The target was the MHC class I-like antigen recognition-like domain-containing protein of Sinocyclocheilus grahami.

Target sequence: LVFTLTVTSFLFCHNFSSERHHLLYFYTALTKPDGLSGPVFSAVGVYDDRWISRYSNEEQTWKRDCLDAEIWRDTKEPRDPRDWFLHQVNALANCTNSTCDGLHTLQRRVGCEVEKRPDGSVMHVNAFDEYGYDGEQFIAFHSATMQWIEKTPKAKETRMKWNNQRVRRQVLKMVLTPLNHSICLLHEFIK

Starting minibinder sequence: NDEDDLLTEFMLWELKQVYILNPGMSEEQRDEMYKFMKENAKDKEEFEKEFKIVKKKSEKVKAQ

Co-folded model of the target and the binder:
Amino acid sequence: LVFTLTVTSFLFCHNFSSERHHLLYFYTALTKPDGLSGPVFSAVGVYDDRWISRYSNEEQTWKRDCLDAEIWRDTKEPRDPRDWFLHQVNALANCTNSTCDGLHTLQRRVGCEVEKRPDGSVMHVNAFDEYGYDGEQFIAFHSATMQWIEKTPKAKETRMKWNNQRVRRQVLKMVLTPLNHSICLLHEFIK
Amino acid sequence: NDEDDLLTEFMLWELKQVYILNPGMSEEQRDEMYKFMKENAKDKEEFEKEFKIVKKKSEKVKAQ
Repeated sequence: LVFTLTVTSFLFCHNFSSERHHLLYFYTALTKPDGLSGPVFSAVGVYDDRWISRYSNEEQTWKRDCLDAEIWRDTKEPRDPRDWFLHQVNALANCTNSTCDGLHTLQRRVGCEVEKRPDGSVMHVNAFDEYGYDGEQFIAFHSATMQWIEKTPKAKETRMKWNNQRVRRQVLKMVLTPLNHSICLLHEFIK
Repeated sequence: NDEDDLLTEFMLWELKQVYILNPGMSEEQRDEMYKFMKENAKDKEEFEKEFKIVKKKSEKVKAQ
């Protein structure tokens, strides 16, 4: 809750004057106890404290804000952002046939930050992919070793499985390492 | 299996977003990313149709 509320409070389009840049995506998936209806998945993208995208459960597609909407028009969204997250939270909560005893949450924070000196050189780069379960740290990707690191004993099996998924590691290498530097500098290419 | 398919679909989606949003990638990096996405796409022909749109969008981002 604190994680989500803090991000929401500060994420409107506005001018930036700092040499810090960031691109972040936040995902939330919920289990549903016995027959409750309503949205169980949400996701937002943020670039330099501006909302750039939101996932709409009603339309089952991403809506783009603060970026040129023409670039994003006709973007086919994969089924996986919603379906994969729902599969994961149901598995962690031991739900059976999508029937769960309680409300549980899975949240993901993924992205990068770059800080530049006044002369334009890169001072600091940080890339991350972090998951929380029921409000606590669950598992996080450590980019220097290219390994998932459990943050709670419940994540041990997930760590072992995800560290054996070659496709996942290769994608994160492309997203969270040198390519992340370029993404976090998107501001310099979009004016 | 279904979980592996969901994971792959999501990961290729993430790479497409990186491809579109990163105008600073070298052509060598773009080719490497394209080859990886194609190698892992379940339907190669469908992938190629979609990728033409991805590439067009990335060119629009570069032009801005």

Every structure and binding outcome described here was predicted by computation, and none was measured.

The first step, W13R in the binder's first helix, made the modelled interaction weaker. It exchanged a large aromatic ring for a flexible, positively charged side chain, but neither version could be placed reliably on the target, so no contact explained the difference. The starting sequence remained the working design.

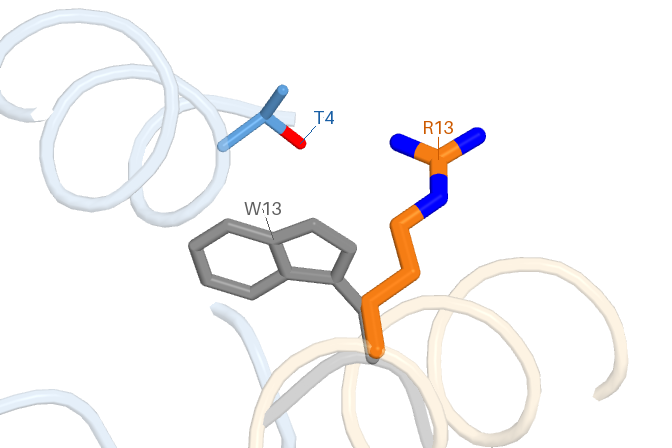
W13R near target T4, with the old binder laid onto the new pose, the old side chain in gray, the new one in orange and the target residue in blue. Only one of the repeated predictions is pictured each time, with dashes for its possible hydrogen bonds; only those that persist from model to model count as bonds in the text.

With K57L, in the third helix, the modelled interaction became stronger. The binder now took up a well-defined position, with the leucine against target W72 and T75. A nonpolar side chain probably suited the tryptophan ring and the threonine methyl group better than a charged lysine had. This variant became the working design.

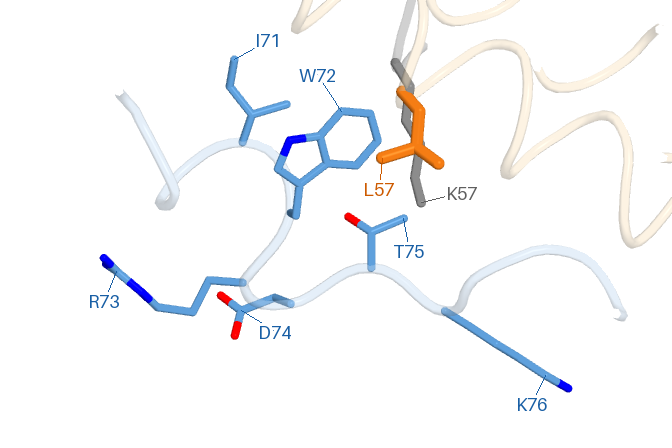
K57L beside the target stretch from I71 to K76, including W72 and T75.

The next step combined Q29M in the second helix with Q64K at the C-terminus, and the result was expected to be a weaker binder. Binder Q29 had only grazed target L179, while Q64 had rested on target I71. The variant had no dependable placement, and the loss could not be assigned to either substitution alone. Both were dropped.

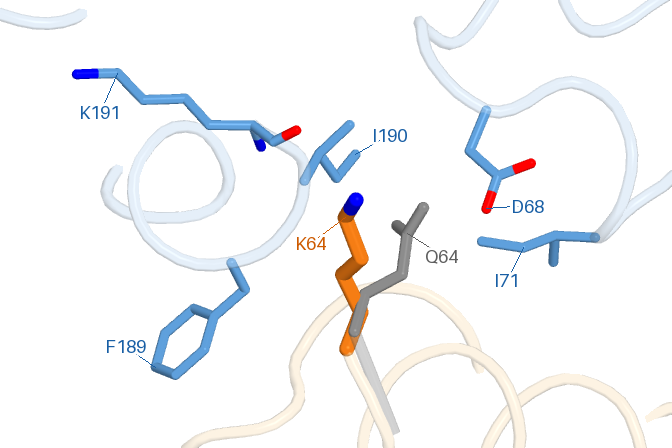
Q64K, laid onto the earlier design's pose, with target D68, I71, F189, I190 and K191.

N40D, in the second helix, weakened the modelled interaction greatly. The asparagine had made slight contact with target V167, and with aspartate the binder no longer settled in a clear position. The two side chains are nearly the same size, so the added charge or the lost amide hydrogen-bond donor was presumably unfavorable in this particular sequence. The working design kept N40.

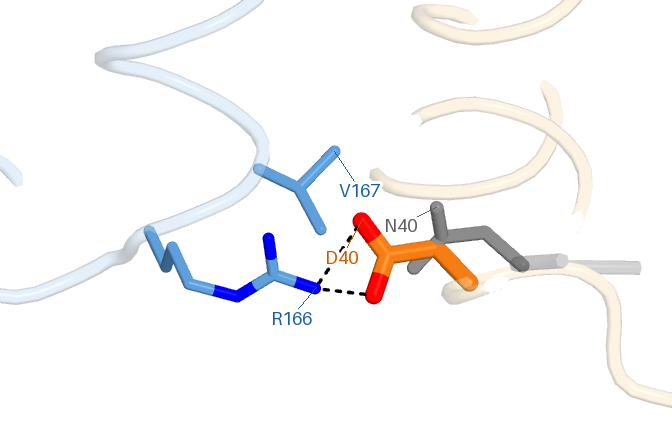
N40D next to target R166 and V167.

L12F and K16A, made together in the first helix, gave a much stronger predicted binder. Binder K16 had lain against target P78, whereas A16 had no persistent contact; position 12, previously without a partner, now brushed P78 with its phenylalanine. The larger changes lay elsewhere. Binder E46 gained a salt bridge to target R79, and binder I53 and N40 came to rest on target E77 and V167, respectively. Meanwhile, binder E3, L7 and M11 lost their respective contacts with target Q88, Q165 and V167. The pair may have let the third helix sit better along the target loop around P78, although neither substitution could be credited separately. Both were carried forward.

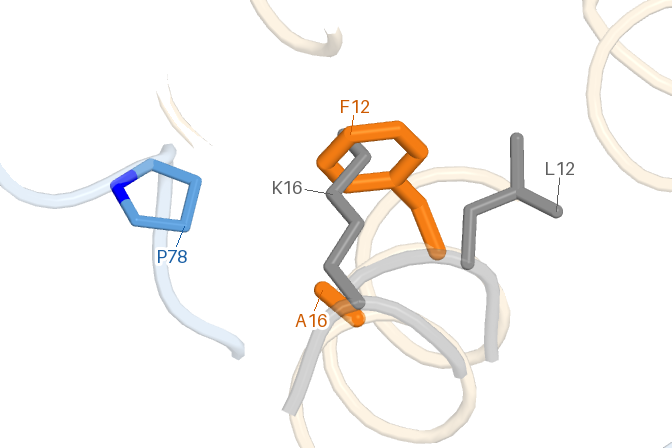
L12F and K16A around target P78.

Combining the reversal F12L with N40D made the modelled interaction far weaker. Binder F12 had lightly touched target P78 and binder N40 had leaned on target V167, but the variant could not be positioned with confidence. Since N40D had already been damaging alone, this step did not establish whether the phenylalanine was needed. The working design was unchanged.

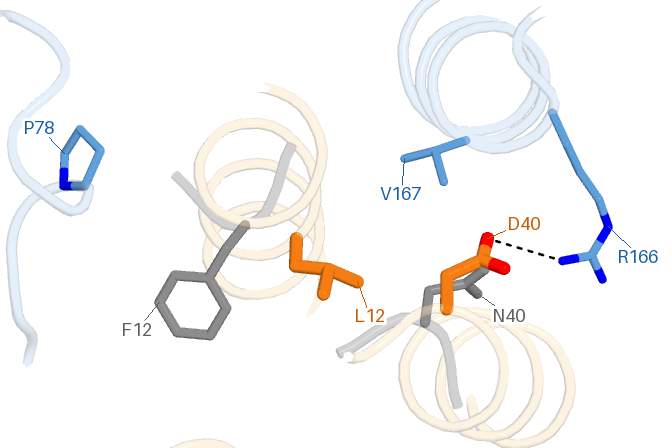
F12L and N40D with target P78, R166 and V167.

After D4E, near the start of the first helix, the design was expected to bind more strongly. Neither acid made a lasting contact with the target. However, binder E3 regained its hydrogen bond to target Q88, binder M11 returned to target V167 as binder N40 left it, and binder I20 met target R64. Glutamate favors a helix more than aspartate does, so a steadier first helix was a plausible indirect cause. E4 entered the working design.

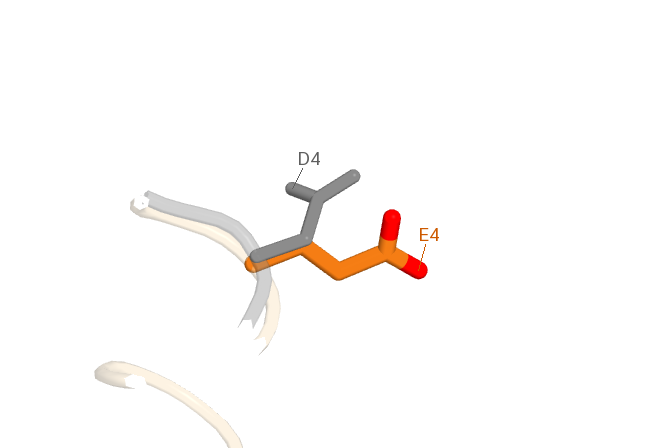
D4E, with no target residue close enough to be drawn.

D31E and N40D, both in the second helix, produced a much weaker predicted binder. Binder D31 had no regular partner on the target, while N40 by this stage formed a hydrogen bond to target R166. The variant lacked a reliable binding geometry, leaving no new contacts to interpret, and it was set aside.

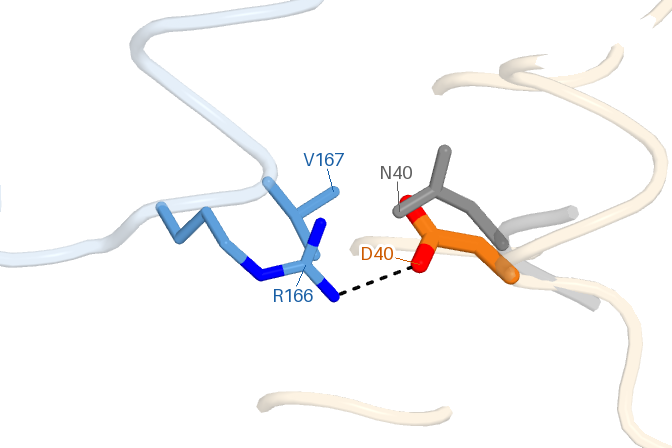
N40D shown with target R166 and V167.

When N40D was paired with K55E, in the third helix, the modelled interaction grew stronger. The hydrogen bond from binder position 40 to target R166 became a salt bridge, a natural pairing of carboxylate and guanidinium. Position 55 had no sustained target contact as either lysine or glutamate. The salt bridge could hardly be the whole explanation, because each earlier variant containing D40 had fared much worse, including one made from this same working design. K55E may have altered the binder's internal charge balance in a way that accommodated D40, or helped in its own right; the contacts did not settle the matter. Both substitutions were kept.

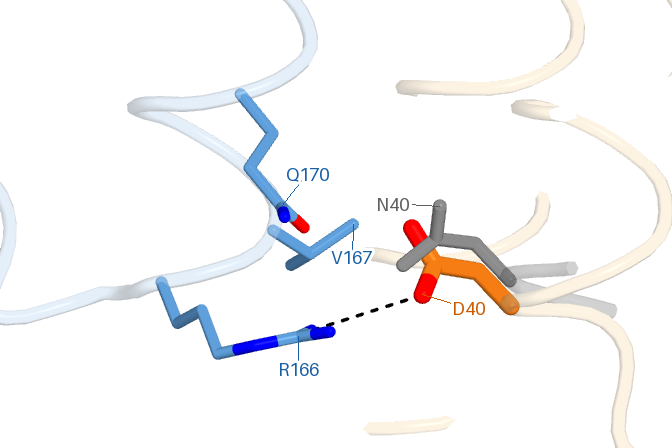
N40D among target R166, V167 and Q170.

E50D shortened an acidic side chain in the third helix and left the modelled interaction much weaker. Binder E50 had formed a hydrogen bond to the backbone of target R79, whereas D50 formed a salt bridge with its side chain. Binder L7 also gained contact with target W84. Against this, binder E9 lost its own salt bridge to R79, binder M11 left target V167, and binder W13 lost its hydrogen bond to target Y27. The shorter acid may have competed for the arginine and disturbed the first helix, so that a new salt bridge cost more than it supplied. E50 was retained.

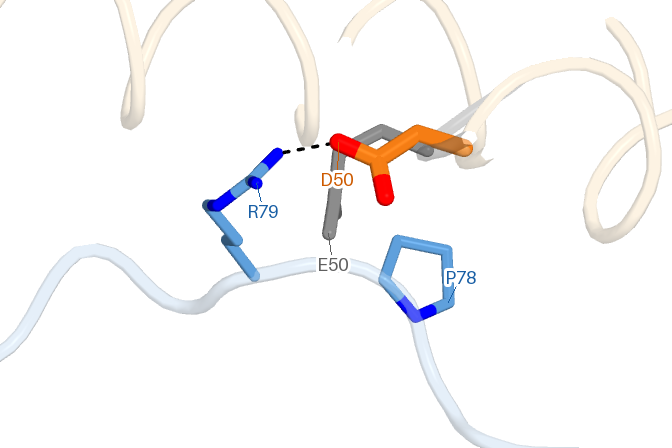
E50D beside target P78 and R79.

The variant carrying F10K, in the first helix, was expected to be a far weaker binder. The phenylalanine had nestled among target P81, W84, F85 and R108, and with lysine no convincing complex emerged. This largely nonpolar site probably disfavored a positive charge, especially beside an arginine. The working design kept F10.

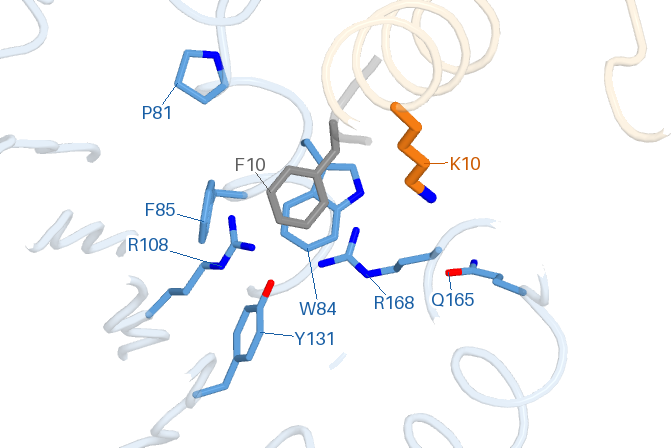
F10K surrounded by target residues including P81, W84, F85 and R108.

Predicted binding weakened sharply with Q17I in the first helix and D40K in the second. Binder Q17 had formed a hydrogen bond to target R64, and binder D40 a salt bridge to target R166. Isoleucine cannot make that hydrogen bond, and lysine would bring like charges together. Either could account for the variant's uncertain placement, and neither was adopted.

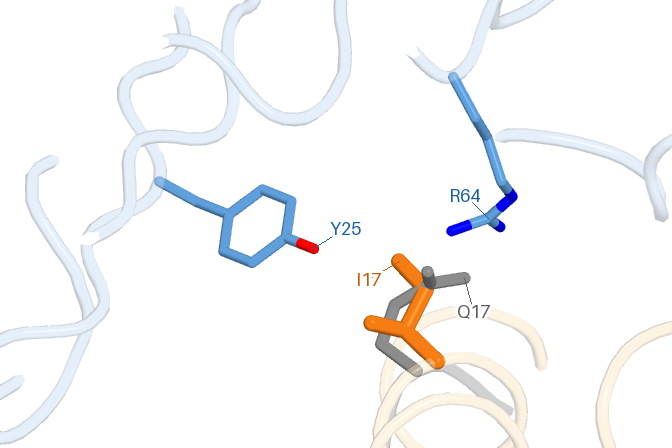
Q17I, laid onto the earlier design's pose, near target Y25 and R64.

E3A in the first helix, together with F36L in the second, made the modelled interaction much weaker. Binder E3 had lain against target H87, with a hydrogen bond to Q88 and a salt bridge to K161. Binder F36 had covered target Q170, V171 and M174. Removing the carboxylate and shrinking the nonpolar side chain left no well-defined complex, though their separate effects were unknown. The pair was discarded.

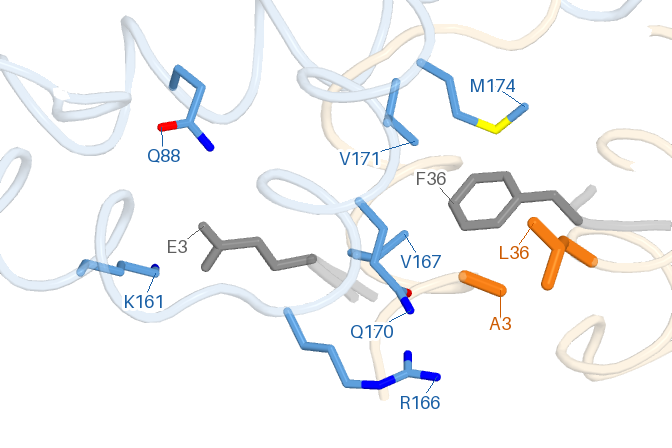
E3A and F36L, laid onto the earlier design's pose, with target residues including Q88, K161, Q170, V171 and M174.

L6K, in the first helix, yielded a far weaker predicted binder. The leucine had fitted against target D83, W84 and H87. Although lysine might have paired with D83, the variant found no clear position, suggesting that nonpolar contact with the neighboring rings mattered more. L6 stayed.

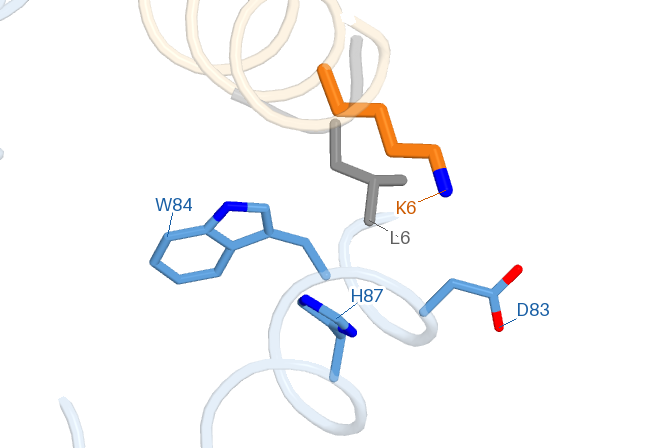
L6K facing target D83, W84 and H87.

With E3P in the first helix and V61A in the third, the modelled interaction became much weaker. Proline removed the carboxylate that had engaged target Q88 and K161 and also constrained the backbone, while alanine trimmed a side chain that had touched target W72. The binder's position became uncertain, possibly through both effects, and neither substitution was retained.

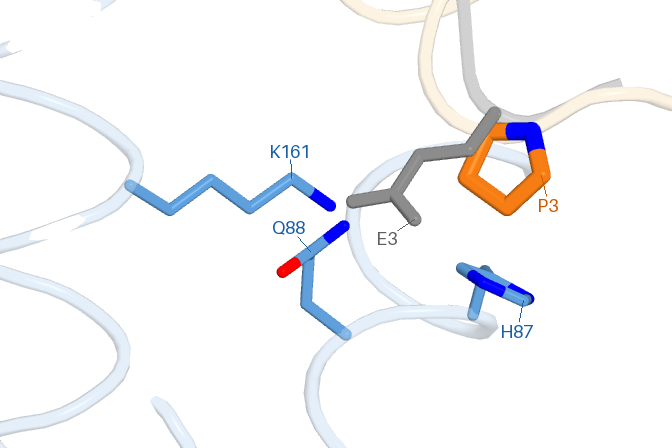
E3P near target H87, Q88 and K161.

E3L, made alone, was expected to bind far more weakly. Leucine offered similar bulk beside target H87 but could reproduce neither the hydrogen bond to Q88 nor the salt bridge to K161, and the complex lost its defined arrangement. This step isolated binder position 3 and suggested that its acidic group was important. The glutamate was kept.

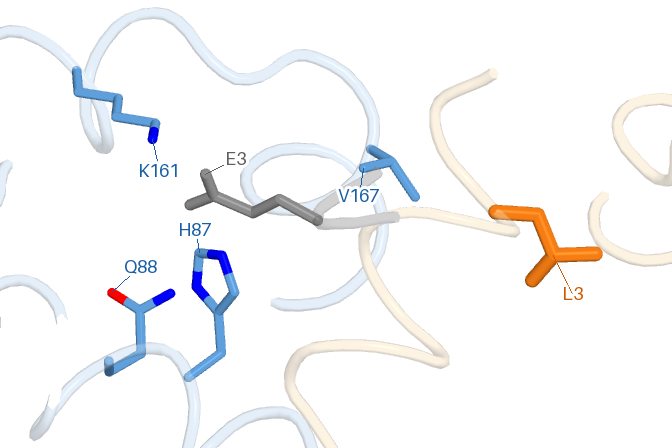
E3L, laid onto the earlier design's pose, with target H87, Q88, K161 and V167.

In the loop after the first helix, P23A greatly weakened the modelled interaction. The proline had rested against target F189, and the alanine variant could not be placed reliably. Proline probably supplied both a ring for packing and a restraint on the loop's shape. It remained in the working design.

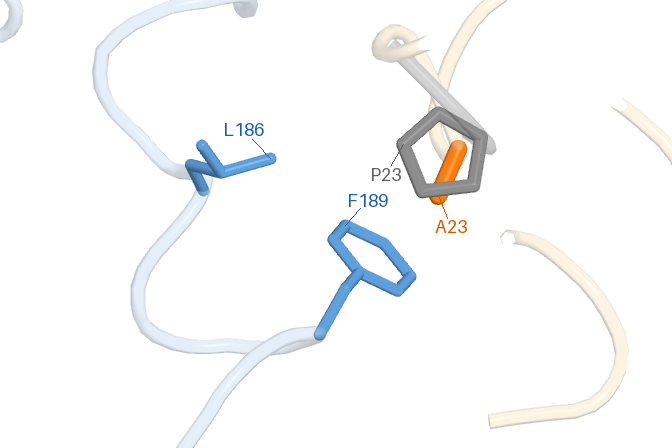
P23A, laid onto the earlier design's pose, beside target L186 and F189.

F10L and E14D, both in the first helix, gave a much weaker predicted binder. Binder L10 still contacted target P81, W84 and F85 but no longer reached R108, while binder D14 preserved the salt bridge to that arginine. Binder L7 gained packing against target W84 and R168, as did binder W13 against target Y27. However, binder V18 lost target I183, and binder F36 lost target V171 and M174. The smaller side chains may have shifted the binder at the expense of these more distant nonpolar contacts. Neither was carried forward.

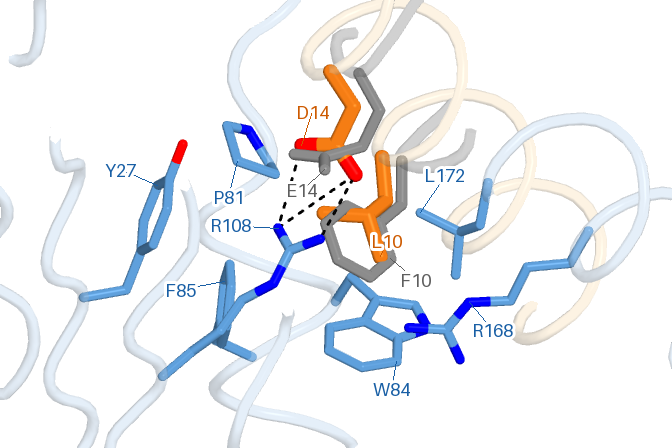
F10L and E14D with target residues including Y27, P81, W84, F85 and R108.

The best design overall was the one reached with N40D and K55E, which also carried K57L, L12F, K16A and D4E. It had a confidently predicted interface and was expected to be a much stronger binder than the starting sequence.

Final sequence: NDEEDLLTEFMFWELAQVYILNPGMSEEQRDEMYKFMKEDAKDKEEFEKEFKIVEKLSEKVKAQ

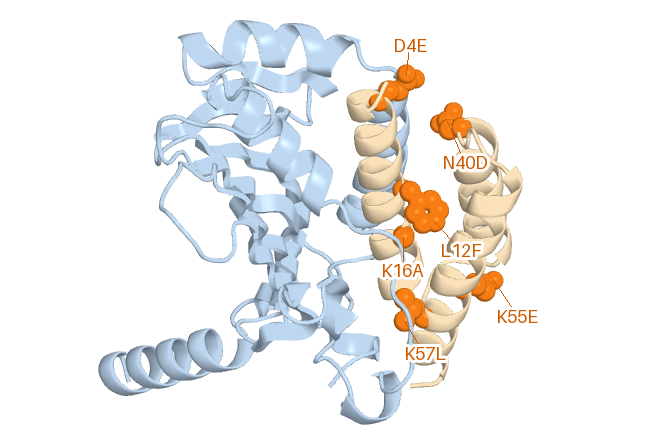
The whole final complex, with the target in pale blue, the binder in pale orange and the side chains that differ from the start as orange spheres.

Taken together, the predictions favored a first helix with nonpolar side chains at its center of contact: binder L6 and F10 around target W84, W13 against target W62 and the loop from P78 to P81, and M11 and L15 near target V171, joined there by F36 from the second helix. Further out, they favored binder P23 against target F189 and a leucine at binder position 57 against target W72 and T75.

Around this packing, the predictions favored acids facing the target's basic residues: binder E3 with target K161, E9 and E46 with target R79, and E14 with target R108. Binder E50 reached the backbone of R79, and binder Q17 offered a neutral partner to target R64. Aspartate at binder position 40, opposite target R166, was favored only in the company of K55E. Positions with little or no direct contact also mattered, as with binder E4 and the pair F12 and A16. The models disfavored lysine at binder positions 6 and 10, removal of the acid at 3 or the proline at 23, and shorter side chains at 50 or at 10 and 14 together, even when a local salt bridge was kept or gained.